Student: The target is a nucleotidyltransferase from Thermococcus: MRDIIRKAIVETAEELGVEVKEIILFGSRARGDFRKDSDWDVLVVTKERIPRHVELELYKLVHRKLLFNGIKADILIISKDELEKVKDNKAYVYYYALKEGIKV

The starting binder is a nanobody: QLQLVESGGGLVQAGGSLRLSCTASGSAGDMGWFRQGPGKEREFVAVIRGIGGRTYYVDSVKGRFTISRDNAKNTLYLQMNSLKSEDTAVYYCAAADGFNPFFYDYWGKGTRVTVSS

The two are predicted to dock like this:
């Protein structure tokens, strides 16, 4: 399951010219308290900030690829530098994602 | 410029319920509820994604609060059940222009929720 997620993200990012630094699983799948029908919550850390339209396309293509494989997932996308700015700020979902996340 | 107007705040007894509403002047991407308690920093409460509808909650409200949206009415809701005194705060509606939950571009003025014991 994790290998399918990683492959979908890496392949799609390469097609779009996006360099991925890290892929982090968070949420119930990372904590181990998931139900069978629980979503997969995935944080994608890119090397550079990417344009909004590229971010949206990356989300849509990865989401579609995973859904065809029976994987219901949400993809959060943020650059490394932006993540560093907000990682300690409780006003952002990224704070909570990093506290429970596991590398994929 | 997207405008956000919150309503539904008030005084409620511990264990009670409130429903917050936030009406947007147009369509938005990701939306969320945030709160700032007395003497505290603003914190994340709940977010709903613009695509896919996935929701996220801070742990302290899981199972008690439910975020939802009605895109036809451009309205975001927060159903708040089993309220506790620590839920006392000004609650803010926020929206992103796109799908970047890192930058909420628009903020409401807030609605006050006071939970008495």

How does it sit?

Tutor: Numbered sequentially, without an antibody scheme, binder Arg49, Arg54 and Tyr56 meet an acidic patch of target Asp39, Asp41 and Asp74. Binder Phe44 lies against target Ala91, Val93 and Tyr96 and shares a backbone hydrogen bond with Lys90. Every structure, gain, loss and tie here is computed rather than measured.

Student: Binder Asp97 only grazes target Arg52. Which direction does binding move with Asp97→Ser?

Tutor: Nowhere; the prediction stays about flat. Serine also grazes Arg52, suggesting a peripheral position. The starting design remains the running best.

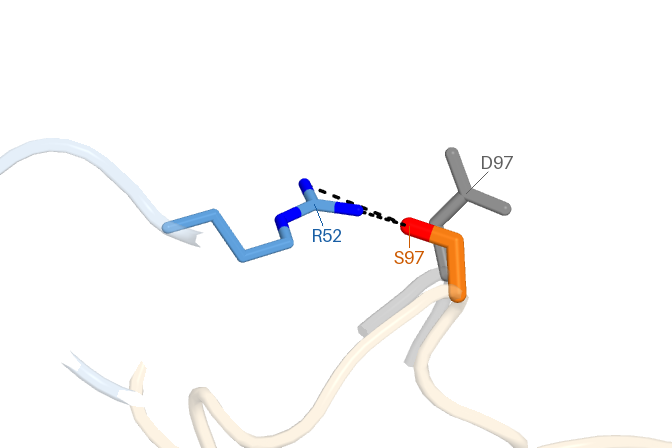
Asp97→Ser near target Arg52, with the old side chain gray, the new one orange and target residues blue. The close-ups each come from a single predicted structure, whose polar contacts are dashed; the description keeps to bonds found in a majority of the models.

Student: Binder Arg49 forms a salt bridge with target Asp74 and touches Leu76. Might Arg49→Leu make a weaker binder?

Tutor: Yes, a weaker one is predicted, with no reliable pose. Losing the charge that pairs with Asp74 is a likely cause.

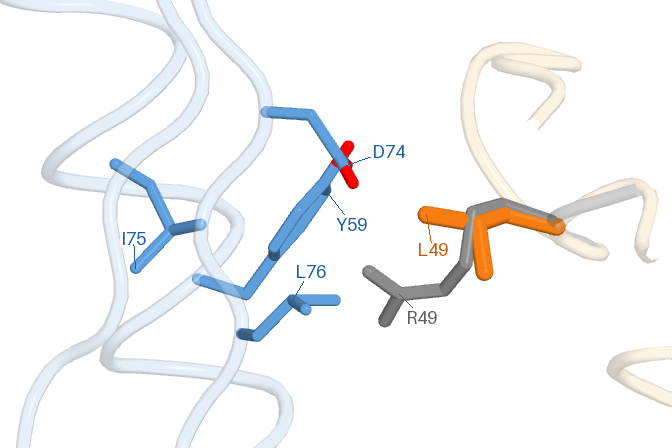
Arg49→Leu, overlaid on the earlier pose, near target Asp74 and Leu76.

Student: Binder Tyr56 rests on target Phe26 and Val93 and hydrogen-bonds to Asp41 and Asp74. Is the interaction likely to be reinforced by Tyr56→Lys?

Tutor: No, likely undermined, and its placement is uncertain. A positive charge apparently cannot replace the ring and hydroxyl, even beside acids.

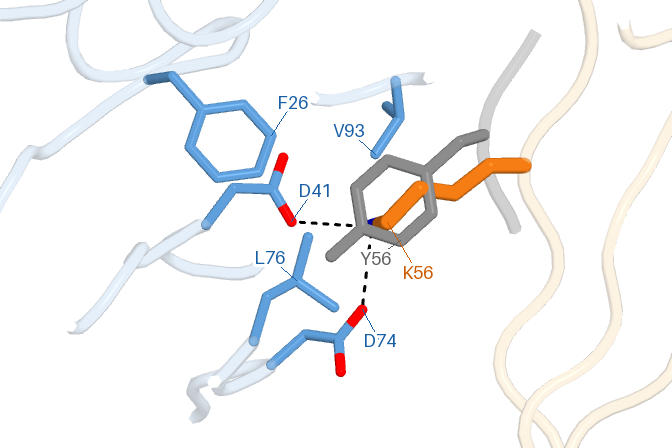
Tyr56→Lys near target Phe26, Asp41 and Asp74.

Student: Binder Phe99 touches target Leu56. Which way does binding move with Phe99→Leu?

Tutor: It is predicted to stay about level. Leucine keeps that hydrophobic contact, which seems sufficient, although binder Phe44 loses its backbone hydrogen bond.

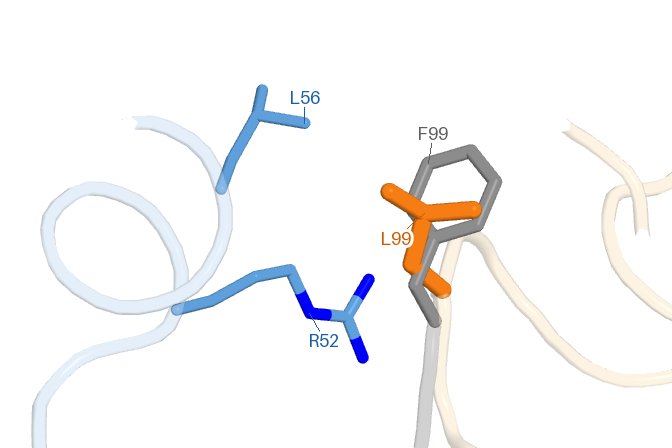
Phe99→Leu near target Arg52 and Leu56.

Student: Could you tell me whether Tyr56→Thr, replacing the ring against target Phe26, weakens the binder?

Tutor: Yes, it is modelled as weaker, without a dependable pose. Threonine has a hydroxyl, but probably cannot reach the aspartates.

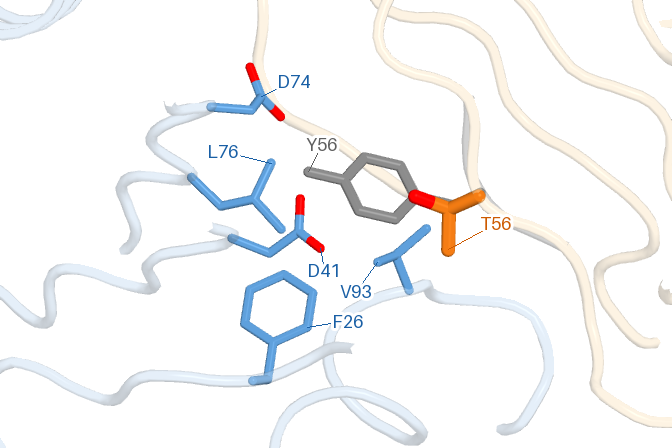
Tyr56→Thr, overlaid on the earlier pose, near target Asp41 and Asp74.

Student: Binder Arg49 pairs with target Asp74, while binder Phe103 brushes target Arg49, Glu82 and Tyr92. Is Arg49→Ile + Phe103→Asp likely to reinforce binding?

Tutor: No, likely to undermine it, and no clear pose emerges. The missing salt bridge could matter again, but either mutation may contribute.

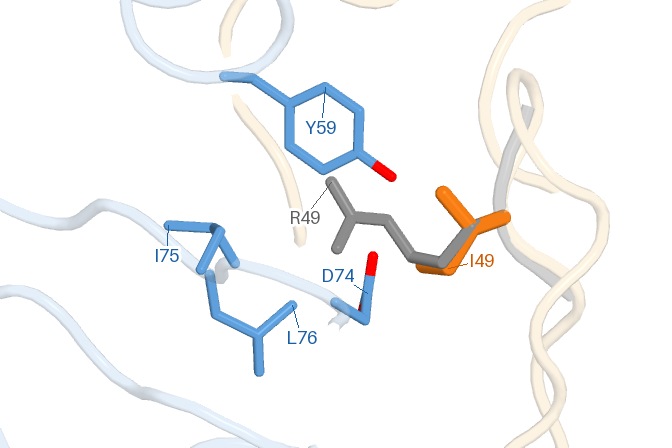
Arg49→Ile, overlaid on the earlier pose, near target Asp74 and Leu76.

Student: Where does binding go with Tyr56→Ile, at the contact with target Phe26, Val93 and the aspartates?

Tutor: Downward in the prediction, with the pose unresolved. Hydrophobic bulk alone seems a poor substitute for tyrosine's combination of packing and hydrogen bonding.

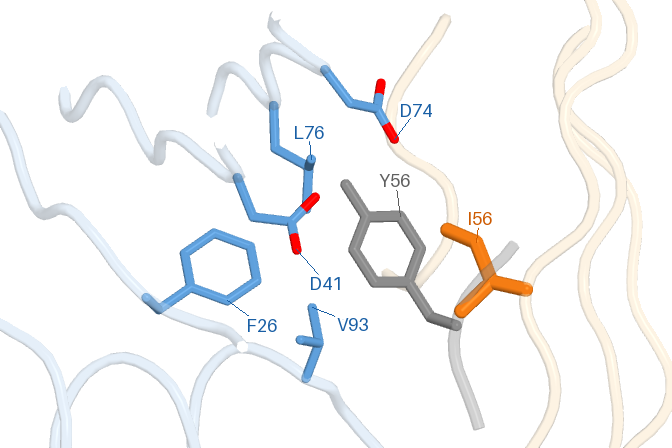
Tyr56→Ile near target Phe26 and Val93.

Student: Binder Phe102 lies against target Ile78, Glu82, Val86 and Tyr94. Does Phe102→Met make a weaker binder?

Tutor: Not weaker; predicted stronger, in fact, so it joins the running best. Methionine keeps those contacts except Val86. Its flexibility may help, but the contacts don't explain the gain.

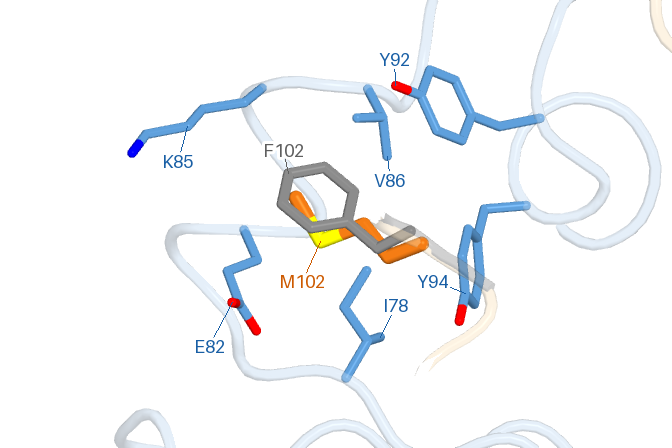
Phe102→Met near target Ile78, Glu82, Val86 and Tyr94.

Student: Binder Arg54 forms salt bridges with target Asp39 and Asp41, and binder Pro101 skims target Leu76 and Tyr94. Is Arg54→Tyr + Pro101→Thr likely to reinforce the interaction?

Tutor: Yes, likely reinforced, and both are carried forward. Tyr54 spreads across target Asp39, His63, Lys72, Ala73 and Asp74, hydrogen-bonding to His63 and the Ala73 backbone. Thr101 hydrogen-bonds to target Tyr94. This variant alone cannot divide the credit.

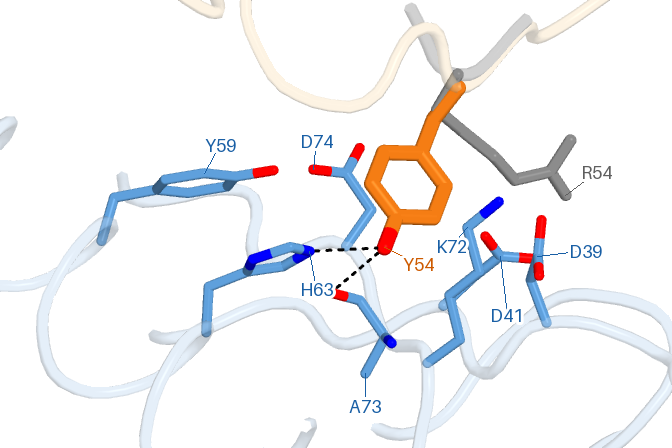
Arg54→Tyr near target Asp39, His63 and Ala73.

Student: Binder Val47 now hardly reaches target Val93. Which direction does binding move with Val47→Tyr?

Tutor: Sharply upward in the prediction, making this the running best. Tyr47 hydrogen-bonds to target Asp74 and covers Leu76 and Val93, plausibly filling space valine left open. Binder Tyr56 trades its aspartate bonds for one with target Glu100 and gains contact with Tyr96, while binder Arg49 bonds to the backbone of target Ile75.

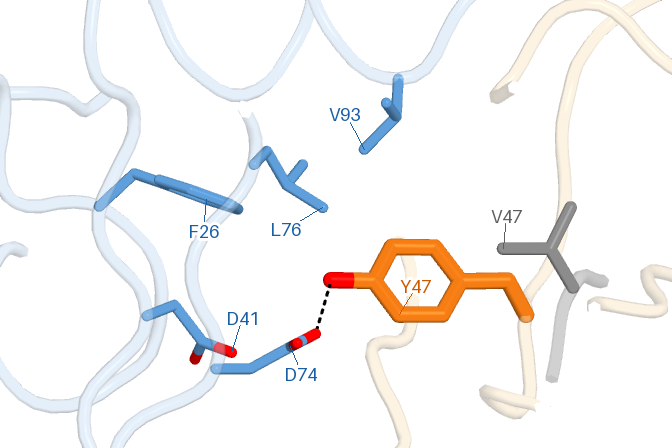
Val47→Tyr near target Asp74, Leu76 and Val93.

Student: Binder Tyr54 lies across target His63, Ala73 and their neighbors. I wonder whether reverting with Tyr54→Arg weakens the binder.

Tutor: Yes, it is predicted to be far weaker. Arginine regains the target Asp39 salt bridge and still hydrogen-bonds to His63, but loses packing on His63 and Ala73. The ring's fit seems to matter more than charge.

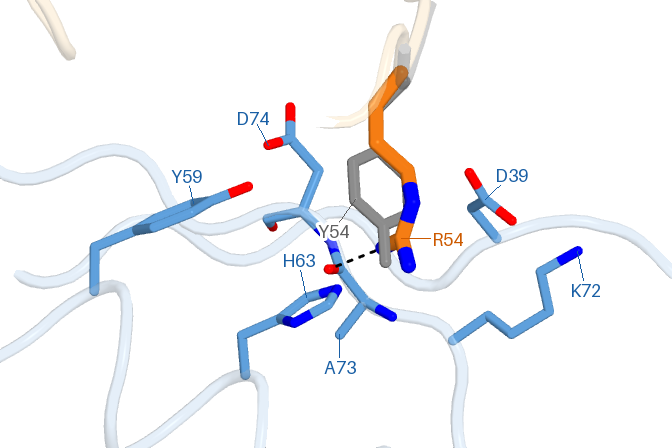
Tyr54→Arg near target Asp39, His63 and Ala73.

Student: Is Tyr54→Lys, at that same contact with target His63, likely to reinforce binding?

Tutor: No, likely to undermine it badly, leaving no trustworthy pose. Another flexible cation apparently cannot replace the flat ring.

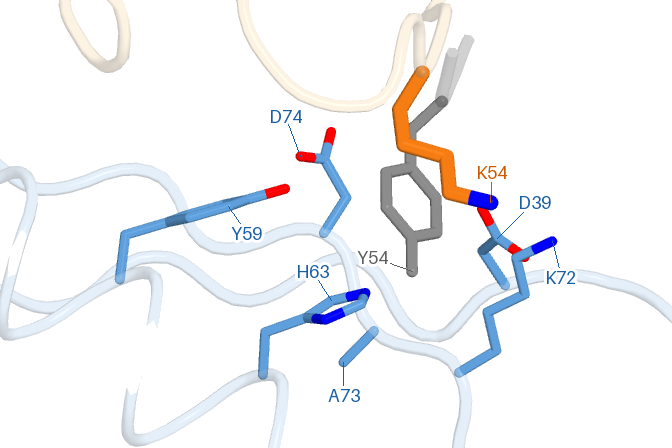
Tyr54→Lys near target Asp39, His63 and Lys72.

Student: Binder Phe99 now touches target Glu55, Leu56 and Tyr59. Where does Phe99→Leu take binding in this setting?

Tutor: Nowhere much, by the prediction, so Phe99 stays. Leucine still meets Leu56 and Tyr59, suggesting the ring is dispensable.

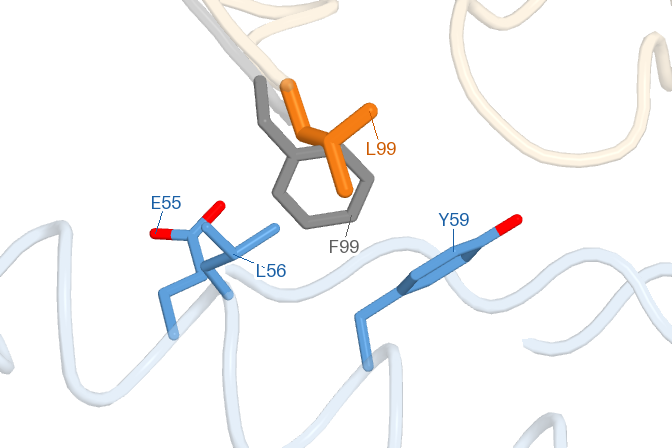
Phe99→Leu near target Glu55, Leu56 and Tyr59.

Student: Binder Tyr56 touches target Phe26, Val93, Tyr96 and Glu100; binder Phe103 now nestles among target Ile78, Val86, Tyr92 and Tyr94. Might Tyr56→His + Phe103→Lys make a weaker binder?

Tutor: Yes, weaker as modelled. Histidine keeps Phe26 and Val93 but loses Tyr96 and the Glu100 hydrogen bond. Lysine leaves the hydrophobic patch for target Arg52 and a salt bridge with Glu82. Either change could be responsible.

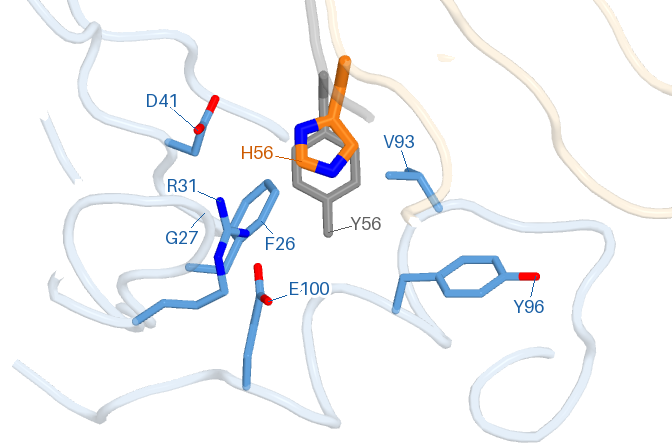
Tyr56→His near target Phe26, Tyr96 and Glu100.

Student: Binder Tyr47 hydrogen-bonds to target Asp74. Is the interaction likely to be reinforced by Tyr47→Phe?

Tutor: No, likely undermined severely, with no convincing pose. Only the hydroxyl is removed, which points to that hydrogen bond as important.

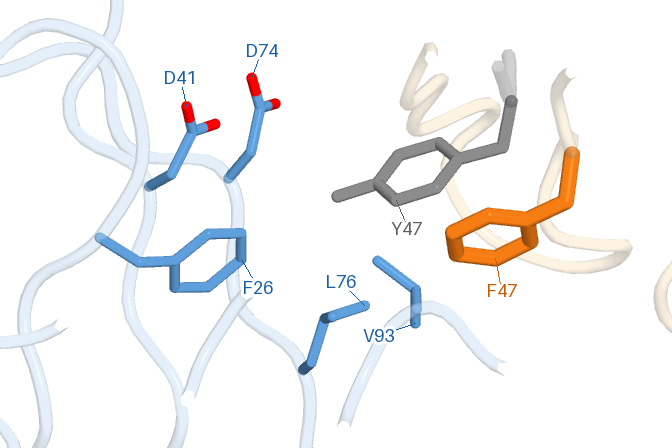
Tyr47→Phe near target Asp74, Leu76 and Val93.

Student: Binder Tyr47 also covers target Leu76 and Val93. Which way does binding move with Tyr47→Trp?

Tutor: Steeply downward, as computed. Tryptophan keeps both contacts but lacks the bond to target Asp74, so aromatic packing alone appears insufficient.

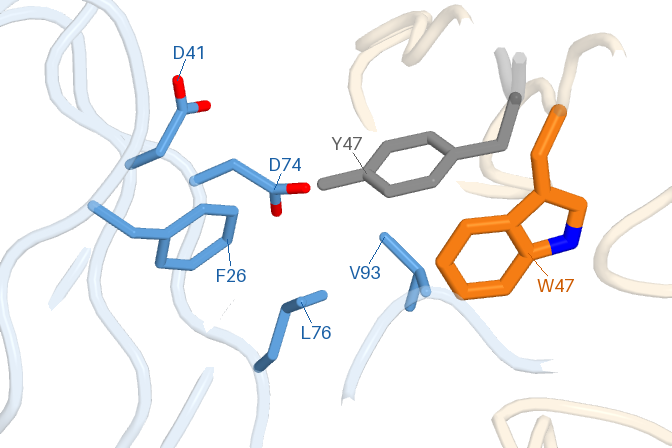
Tyr47→Trp near target Asp74, Leu76 and Val93.

Student: Would Phe99→Lys, replacing the ring against target Glu55, Leu56 and Tyr59, make the binder weaker?

Tutor: Not weaker, just about equivalent in the prediction, so the running best stands. Lysine moves beside target Arg52 despite their like charges. This position seems tolerant.

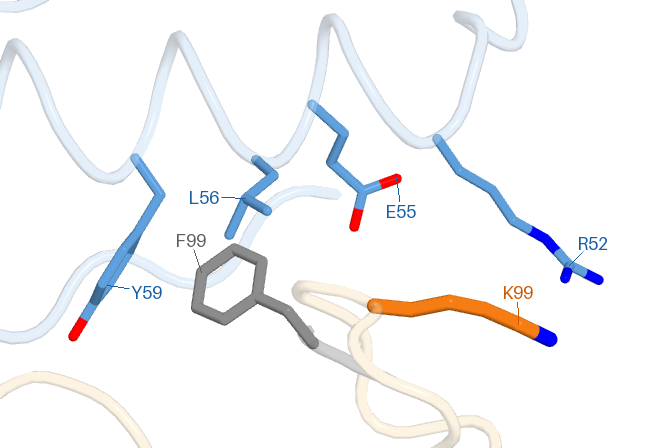
Phe99→Lys near target Arg52, Glu55 and Leu56.

Student: With binder Tyr47 bonded to target Asp74 and binder Phe103 on the patch around target Ile78, is Tyr47→Thr + Phe103→Pro likely to reinforce binding?

Tutor: No, likely to undermine it greatly. Threonine makes no lasting contact, and proline only brushes target Tyr92. Both losses may contribute.

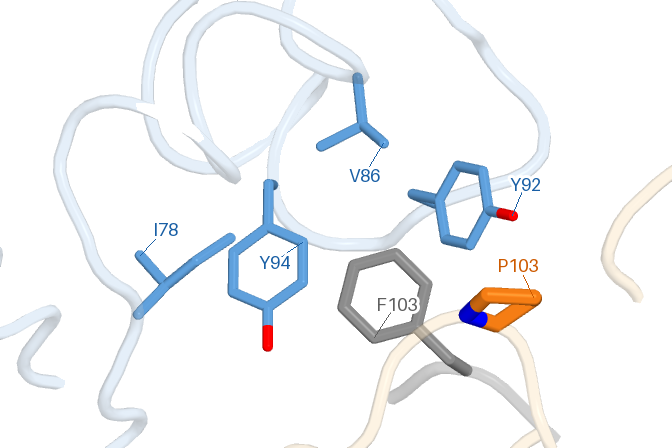
Phe103→Pro near target Ile78, Val86, Tyr92 and Tyr94.

Student: Binder Tyr54 rests on target His63 and Ala73, while binder Thr101 now has no stable contact. Which direction does binding move with Tyr54→Arg + Thr101→Pro?

Tutor: Far downward, by the prediction. Arginine pairs with target Asp39 but loses His63 and Ala73, and proline grazes target Leu76. Tyr54→Arg alone also gives a large drop, so it probably suffices to explain this one.

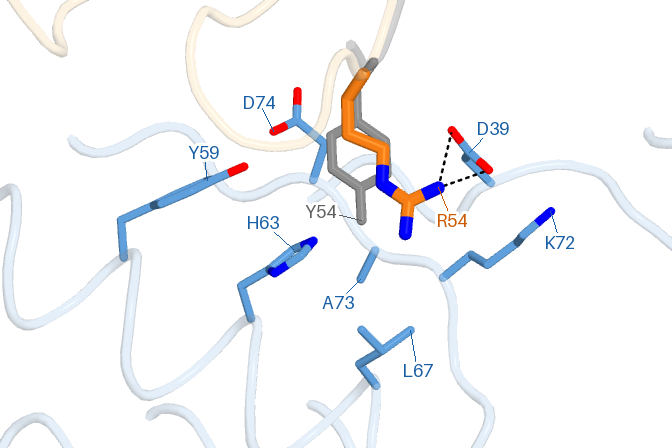
Tyr54→Arg near target Asp39, His63 and Ala73.

Student: Which design comes out best overall?

Tutor: The one carrying Val47→Tyr + Arg54→Tyr + Pro101→Thr + Phe102→Met, predicted to bind far better than the start, with a confidently modelled interface: QLQLVESGGGLVQAGGSLRLSCTASGSAGDMGWFRQGPGKEREFVAYIRGIGGYTYYVDSVKGRFTISRDNAKNTLYLQMNSLKSEDTAVYYCAAADGFNTMFYDYWGKGTRVTVSS

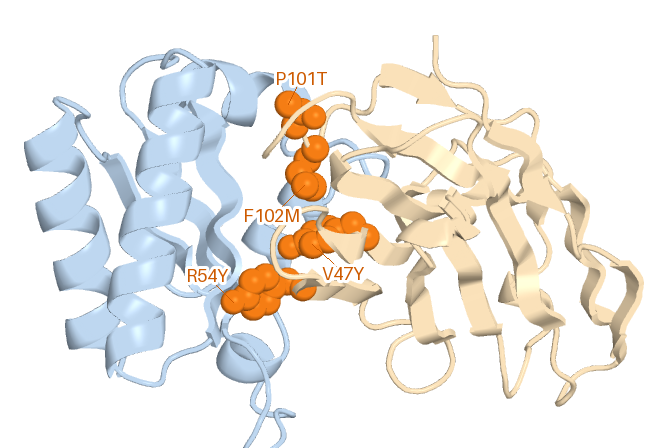
The final complex, with the target pale blue, the binder pale orange and the mutated side chains as orange spheres.

Student: What does this target want from a binder?

Tutor: The predictions favor three binder tyrosines that both pack and hydrogen-bond: Tyr47 reaching target Asp74, Tyr54 against target His63, and Tyr56 by target Tyr96 and Glu100. They also favor keeping binder Arg49 paired with target Asp74, and methionine over phenylalanine at 102. Binder Phe44 and Phe103 supply hydrophobic packing, though no variant isolates their value or that of Thr101. Positions 97 and 99 look tolerant.

The predictions argue against losing the hydroxyl at 47, making 49 aliphatic, removing the ring at 56, or placing positive charges at 54 or 56 simply because the target is acidic nearby.